# A helical minibinder against a DUF4258 protein

The target is a DUF4258 domain-containing protein from Alphaproteobacteria. Its binding site combines a helical region rich in charged and polar side chains with a neighbouring sheet, where aromatic and aliphatic side chains lie among charged ones.

Target sequence: MGKAARSNKEDAASRLRAMMNNGASVWYTRHAERDELPADGIAKIDVENMLRRCSVGLIEDRGGEETWHAQGKDNDGRALTVVVVAYDDTNSIKVITGWAGKRT

Starting binder, 85 residues: NREELERELAEAEDDLNHKKWNRFWRGYYAQQVYRNFVKRNPGGSEAARREAAAMKAEIDEMLARFDREIEEDEERVRRLRAALQ

Co-folded model of the target and the binder:
């Protein structure tokens, strides 16, 4: 069942990394792009690099969509959390929001 | 016109819902960092207690900013709903 596979954090992380390494399209919500990522100085390249080697710390249901909390570090060692939805059939990833840890 | 106001209301409601959800998760992770720090420093030296207090103050300030922004978004939603009556 696809729901059980998405509830497994290790499988979700492996799928995200594989999608990114296979050229997944990354789409950003206006909140992430205009407000939340810029507020913490997170560039799109930081997100995309992190997603290639991320883990998934939490899986939740958001309005009928399974969302994954992808976690990793940027090139400067900041801890990043980026909340995404993965669409396997279109090889695309939607970035809903993200933030950085300030104390690295 | 009415169609534009309905579109603006839908956008404002989405912004409000997103901000509340984002506040929850940012607060959740910040609190988790705080709790883990306290666990790793049982009995608390003065330096550890000072660092824990600083973490809590930063969390409180962040959440207060979110709460002010949410209140602004709620007011925007109320104005748009009133305009569509």
């Amino acid at each position: 069942m696809g729901k059980a596979a998405r509830s497994n954090k290790e499988d979700a992380a492996s799928r995200l990394r594989a999608m990114m390494n296979n050229g997944a399209s990354v789409w950003y919500t206006r909140h992430a792009e205009r407000d939340e990522l810029p507020a913490d100085g997170i560039a799109k390249i930081d997100v995309e690099n992190m997603l290639r080697r991320c883990s998934v710390g939490l899986i939740e249901d958001r309005g009928g969509e399974e969302t994954w909390h992808a976690q990793g570090k940027d090139n400067d060692g900041r801890a990043l959390t980026v909340v995404v939805v993965a669409y396997d059939d279109t090889n695309s990833i939607k970035v809903i929001t993200g933030w950085a840890g300030k104390r690295t | 016109n009415r169609e534009e106001l309905e579109r603006e209301l839908a956008e404002a409601e989405d912004d409000l819902n997103h901000k509340k959800w984002n506040r929850f998760w940012r607060g959740y992770y910040a609190q988790q960092v705080y709790r883990n720090f306290v666990k790793r420093n049982p009995g608390g030296s003065e330096a550890a207690r000072r660092e824990a207090a600083a973490m809590k103050a930063e969390i409180d300030e962040m959440l207060a900013r979110f709460d002010r922004e949410i209140e602004e978004d709620e007011e925007r939603v109320r104005r748009l709903r009133a305009a569509l009556q």

Every structure and binding effect described here is a computational prediction, not a measurement.

The binder lays its first helix across the site. Binder E11, D14 and D15 gather around target R30, binder H18 and N22 meet target E36, and binder W21, W25 and Y29 lie against the sheet. Each round mutates the working design, meaning the best design so far, and is judged against it.

## Along the first helix and across to the second

Round 1 makes E11Q+D14T+W25N. Binder E11 and D14 form salt bridges with target R30, while binder W25 rests against target L58, E60, H69 and W99 and hydrogen-bonds to E60. The predicted hold on the target is far looser, so the starting design stays. No reliable bound structure emerges. Two charges and a large ring disappear together, and the cost cannot be assigned to any one mutation.

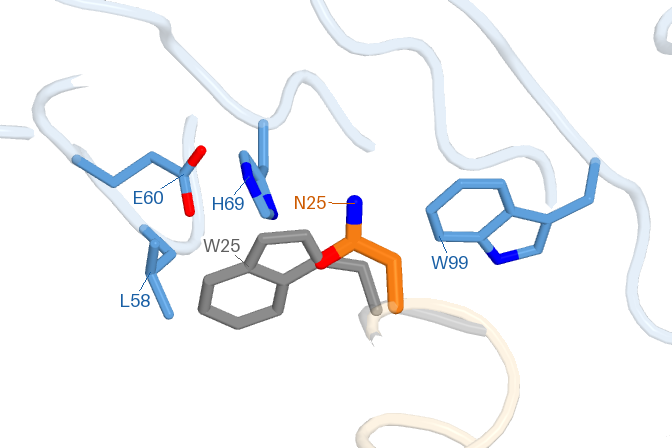
W25N is overlaid on the earlier pose, with the old side chain in gray, the new one in orange, and target L58, E60, H69 and W99 in blue. Each close-up shows one of several predicted models, with close polar atoms joined by dashes; the description keeps to bonds found in a majority of the models.

Round 2 makes E58Y in the binder's second helix, where the glutamate has no consistent contact with the target. The computed outcome for engagement is a large loss. The variant has no dependable placement, and the starting contacts do not explain why.

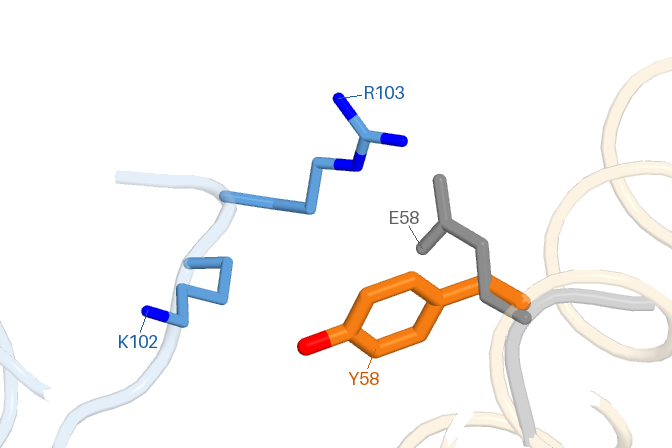
E58Y is overlaid on the earlier pose beside target K102 and R103.

Round 3 returns to the first helix with N22D. The asparagine hydrogen-bonds to target E36 and T97. The modelled interaction loses much of its strength against the working design, and its geometry becomes uncertain. Aspartate has nearly the same shape as asparagine, but it lacks the amide donor and probably repels E36.

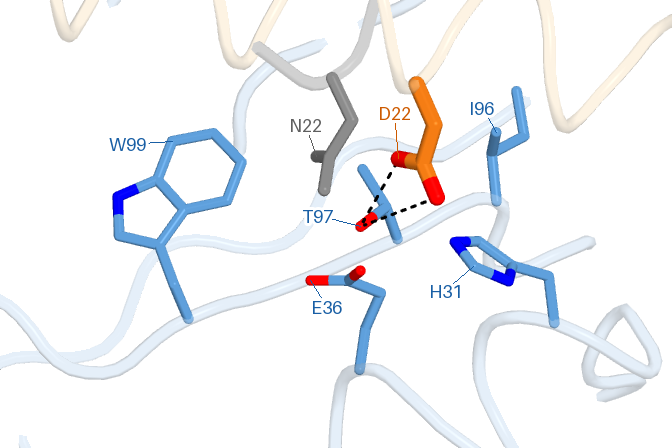
N22D is shown among target H31, E36, I96, T97 and W99.

Round 4 makes H18E, one turn earlier. The histidine touches target H31, E36 and I96 and hydrogen-bonds to E36. The mutation seems to diminish predicted affinity sharply, leaving no clear binding mode. A carboxylate would face the acidic E36 and could not reproduce the ring's packing, either of which may account for the loss.

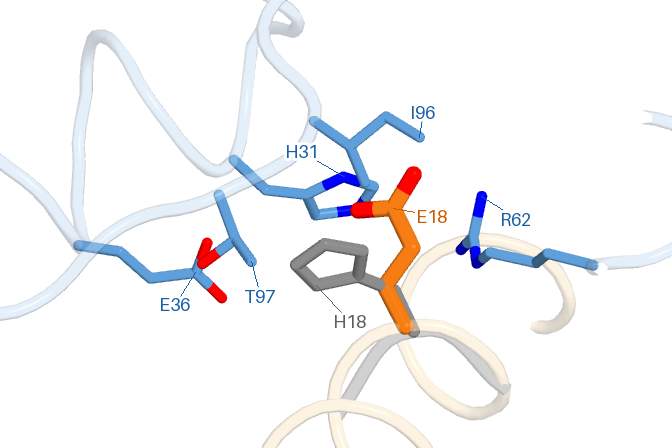
H18E is superimposed on the earlier pose with target H31, E36, R62, I96 and T97.

Round 5 combines E11D+Y29F+E58L. Binder E11 pairs with target R30, and binder E58 has no regular partner. Binder Y29 lies against target H69, T81 and W99, with a hydrogen bond to H69. The hold is predicted to be much looser, and no trustworthy complex results. A shorter acid, a missing hydroxyl and the change in the second helix are all possible causes.

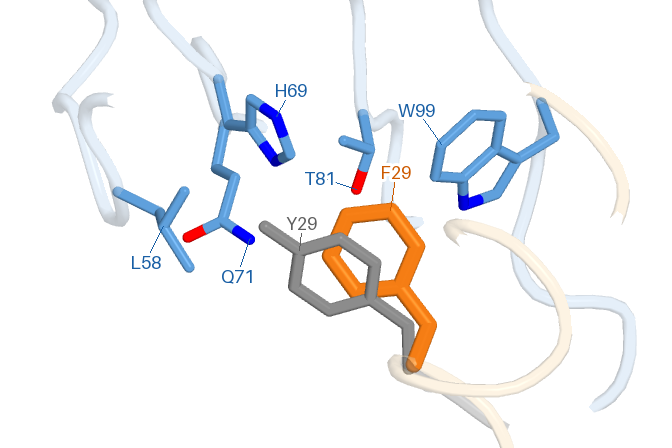
Y29F is overlaid on the earlier pose near target H69, T81 and W99.

Round 6 makes D14N, replacing an aspartate that forms a salt bridge with target R30. The expected outcome for engagement is a large loss, with the binder's position unresolved. Since asparagine keeps the size and removes the charge, the negative charge is probably what counts here.

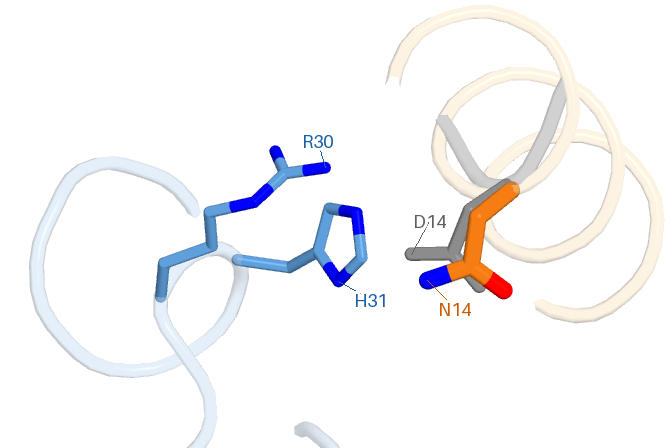
D14N is placed on the earlier pose beside target R30 and H31.

Round 7 makes H18L, again replacing the ring that sits against target H31, E36 and I96. The predicted interaction loses a great deal of strength, and new contacts cannot be read reliably. Leucine offers hydrophobic bulk but no hydrogen bond to E36. Together with H18E, this suggests that the position needs histidine's combination of a flat ring and a donor.

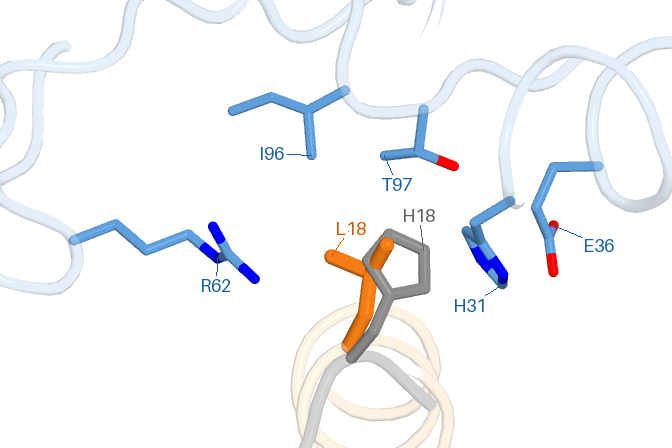
H18L is shown with target H31, E36, R62, I96 and T97.

Round 8 makes Y29W, where the tyrosine hydrogen-bonds to target H69 and also touches target T81 and W99. This seems to diminish modelled affinity greatly, and no settled arrangement is found. The larger indole may fit poorly between those neighbours, and its donor points in a different direction from the tyrosine hydroxyl.

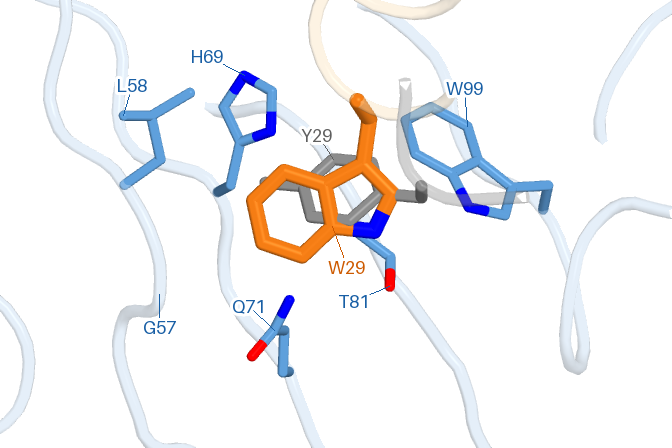
Y29W is shown among target L58, H69, Q71, T81 and W99.

## The acids facing target R30 and H31

Round 9, still on the starting design, makes D15E. The aspartate forms a salt bridge with target R30 and both touches and hydrogen-bonds to target H31. The computed hold is far looser, with no reliable placement of the binder. The charge is unchanged, so the extra methylene probably carries the carboxylate out of position.

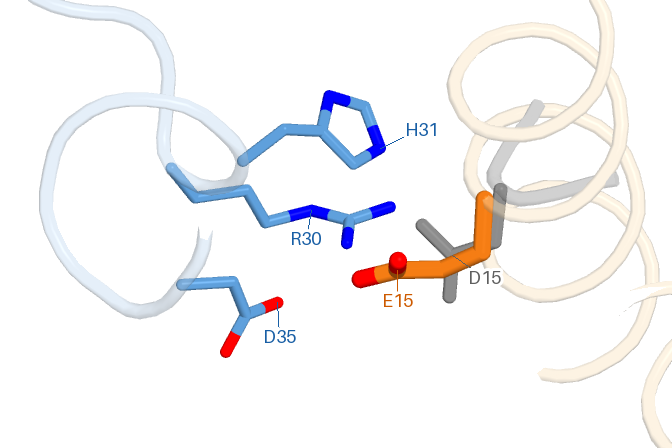
D15E is overlaid on the earlier pose with target R30, H31 and D35.

Round 10 makes D14E next door, where the aspartate's contact is its salt bridge to target R30. The predicted outcome for engagement is an improvement, and D14E enters the working design. E14 keeps the bridge and adds a hydrogen bond to target H31. Meanwhile, binder D15 and N22 lose their hydrogen bonds to target H31 and T97 respectively, and binder H18 no longer touches target I96. The longer acid probably reaches both partners well enough to outweigh these losses.

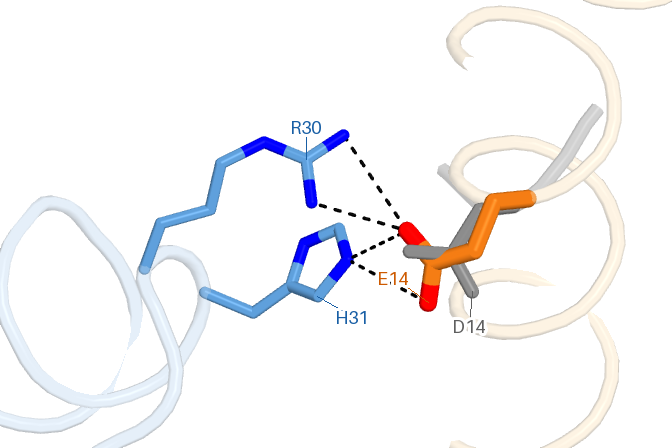
D14E is shown beside target R30 and H31.

## The face against the target's sheet

Round 11 makes W21D+R26L+M55W. Binder W21 lies across target E60, R62, V83, I96 and T97 and hydrogen-bonds to E60. Binder R26 pairs with target D40 and leans on target W99, while M55, in the binder's second helix, only grazes target K102. The modelled interaction loses much of its strength, so none of these mutations is kept. No clear complex is obtained. Swapping a broad ring for an acid beside E60 is a plausible cause, though it is not tested alone.

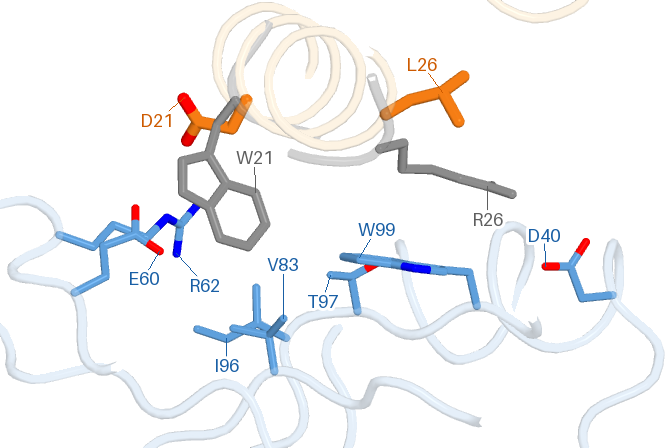
W21D and R26L are overlaid on the earlier pose with target D40, E60, R62, V83, I96, T97 and W99.

Round 12 makes W25I. In the working design, this tryptophan contacts target L58, E60 and H69 and hydrogen-bonds to E60. The mutation seems to diminish predicted affinity and is set aside. I25 touches only target W99. Binder H18 regains target I96, but binder W21 stops packing against target E60, and binder R26 loses its bridge to target D40. The smaller side chain probably covers too little of the sheet in this setting.

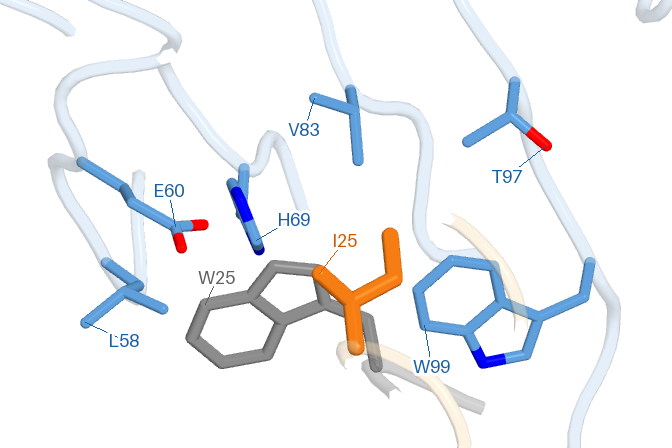
W25I is shown with target L58, E60, H69, V83, T97 and W99.

Round 13 makes W25N, removing the same ring from target L58, E60 and H69. The hold is expected to be far looser, and the bound geometry is undetermined. Asparagine fares worse than isoleucine, which suggests that nonpolar surface matters here. This mutation might also have been enough to cause the loss in round 1.

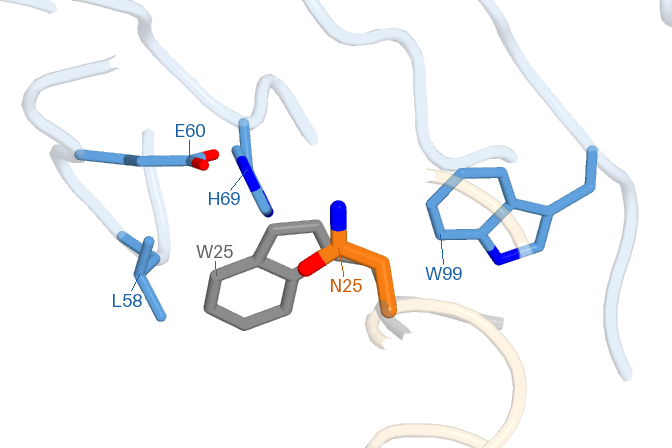
W25N is superimposed on the earlier pose near target L58, E60, H69 and W99.

Round 14 makes E11G+D15M+W25F. Both binder acids pair with target R30, D15 also touches target H31, and binder W25 covers target L58, E60 and H69. The computed outcome for engagement is a large loss, without a dependable structure. Removing two partners of R30 is probably costly, and glycine tends to destabilize helices, so phenylalanine cannot be judged separately.

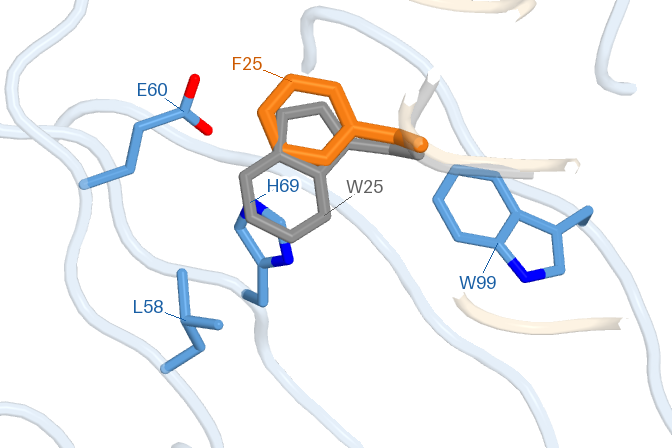
W25F is overlaid on the earlier pose beside target L58, E60, H69 and W99.

Round 15 makes N22L+W25I+Y29H on successive turns of the helix. Binder N22 hydrogen-bonds to target E36, and binder W25 covers target L58, E60 and H69. Binder Y29 touches target H69 and W99, hydrogen-bonding to the former. The predicted interaction gains strength over the working design, and all three mutations are carried forward with D14E.

L22 now nestles against target E36, T97 and W99, I25 meets target H69 and W99, and H29 preserves the tyrosine's contacts. Binder Y28 comes to rest on target L58, while binder R26 loses its bridge to target D40. A shared nonpolar patch around W99 may explain the gain. Because W25I alone is a loss, one or both of its companions must contribute, but their roles cannot be separated.

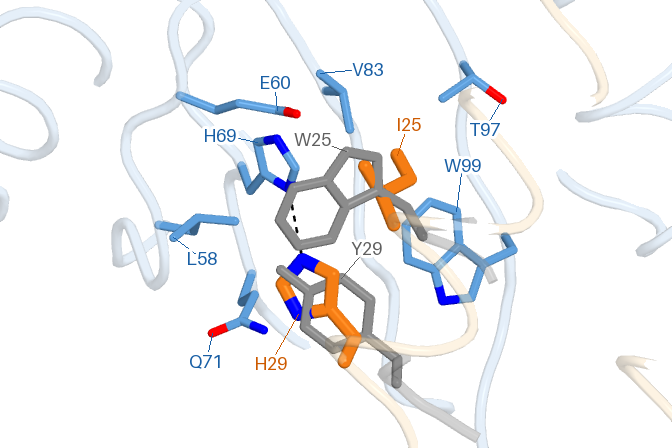
Y29H and W25I are shown with target L58, E60, H69, Q71 and W99.

## Polar partners around the core

Round 16 makes E11D+L22Q+E58M. Binder E11 touches and pairs with target R30, binder L22 contacts target E36, T97 and W99, and binder E58 now forms a salt bridge with target K102. The combination seems to diminish computed affinity greatly and is dropped. No credible binding mode remains. Each mutation could disturb a different contact, so the cause stays open.

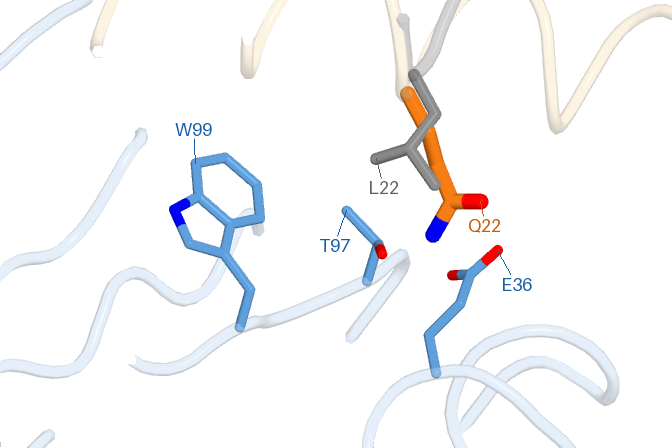
L22Q is placed on the earlier pose among target E36, T97 and W99.

Round 17 makes E11K, replacing the glutamate that lies against target R30 in a salt bridge. The predicted hold is far looser, and the binder cannot be placed with confidence. Reversing the charge probably turns attraction to the arginine into repulsion.

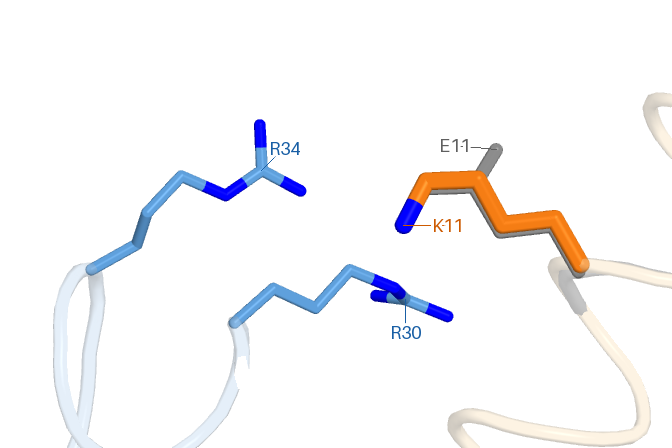
E11K is overlaid on the earlier pose beside target R30 and R34.

Round 18 makes F24R in the first helix, where the phenylalanine has no lasting contact with the target. The modelled outcome for engagement is an improvement, and the mutation is kept. R24 forms a salt bridge with target E60. The long, positive side chain probably helps by giving an otherwise idle position a partner of opposite charge.

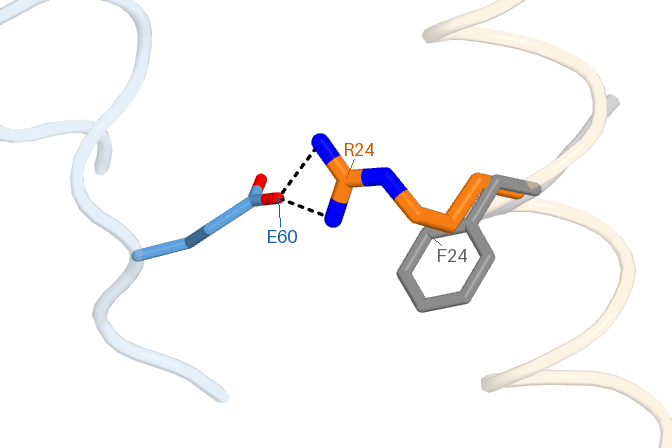
F24R is shown beside target E60.

## What the target wants from a binder

The best design overall carries D14E+N22L+F24R+W25I+Y29H. It is predicted to bind far better than the starting design, and its interface is modelled with confidence.

Final binder sequence: NREELERELAEAEEDLNHKKWLRRIRGYHAQQVYRNFVKRNPGGSEAARREAAAMKAEIDEMLARFDREIEEDEERVRRLRAALQ

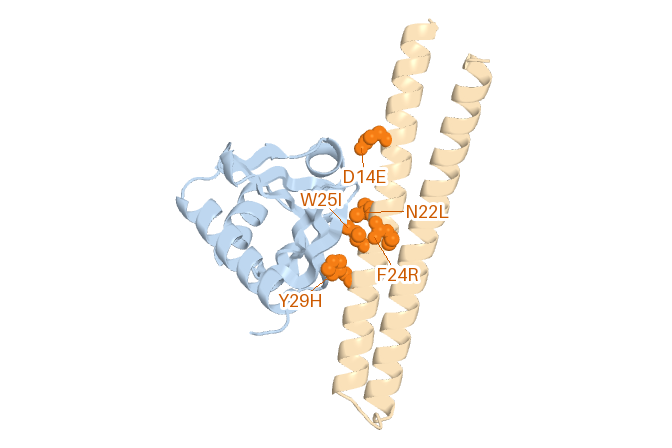
The whole final complex shows the target in pale blue and the binder in pale orange, with side chains that differ from the start as orange spheres.

At the target's helical region, the predictions favor three binder acids around target R30: glutamate at 11, glutamate at 14 and aspartate at 15. Length matters as well as charge, since the longer acid is preferred at 14 and the shorter at 15. They also favor histidine at binder position 18, where it touches target H31 and hydrogen-bonds to target E36.

Over the sheet, the favored design keeps the broad contact of binder W21, although that residue is never changed alone. Binder L22, I25 and H29 are favored as a set, supplying nonpolar packing and a hydrogen bond to target H69. Beside them, binder R26 rests on target W99 and binder Y28 on target L58. At the margins, the favored charges are complementary, with binder R24 facing target E60 and binder E58 facing target K102.

The predictions argue against neutralizing binder position 14 or reversing the charge at 11, and against acids at 18 or 22, next to target E36. They also disfavor leucine at 18, asparagine at 25, tryptophan at 29 and tyrosine at 58. Isoleucine at 25 is disfavored as a lone replacement for tryptophan, and is favored only alongside the changes on the neighbouring turns.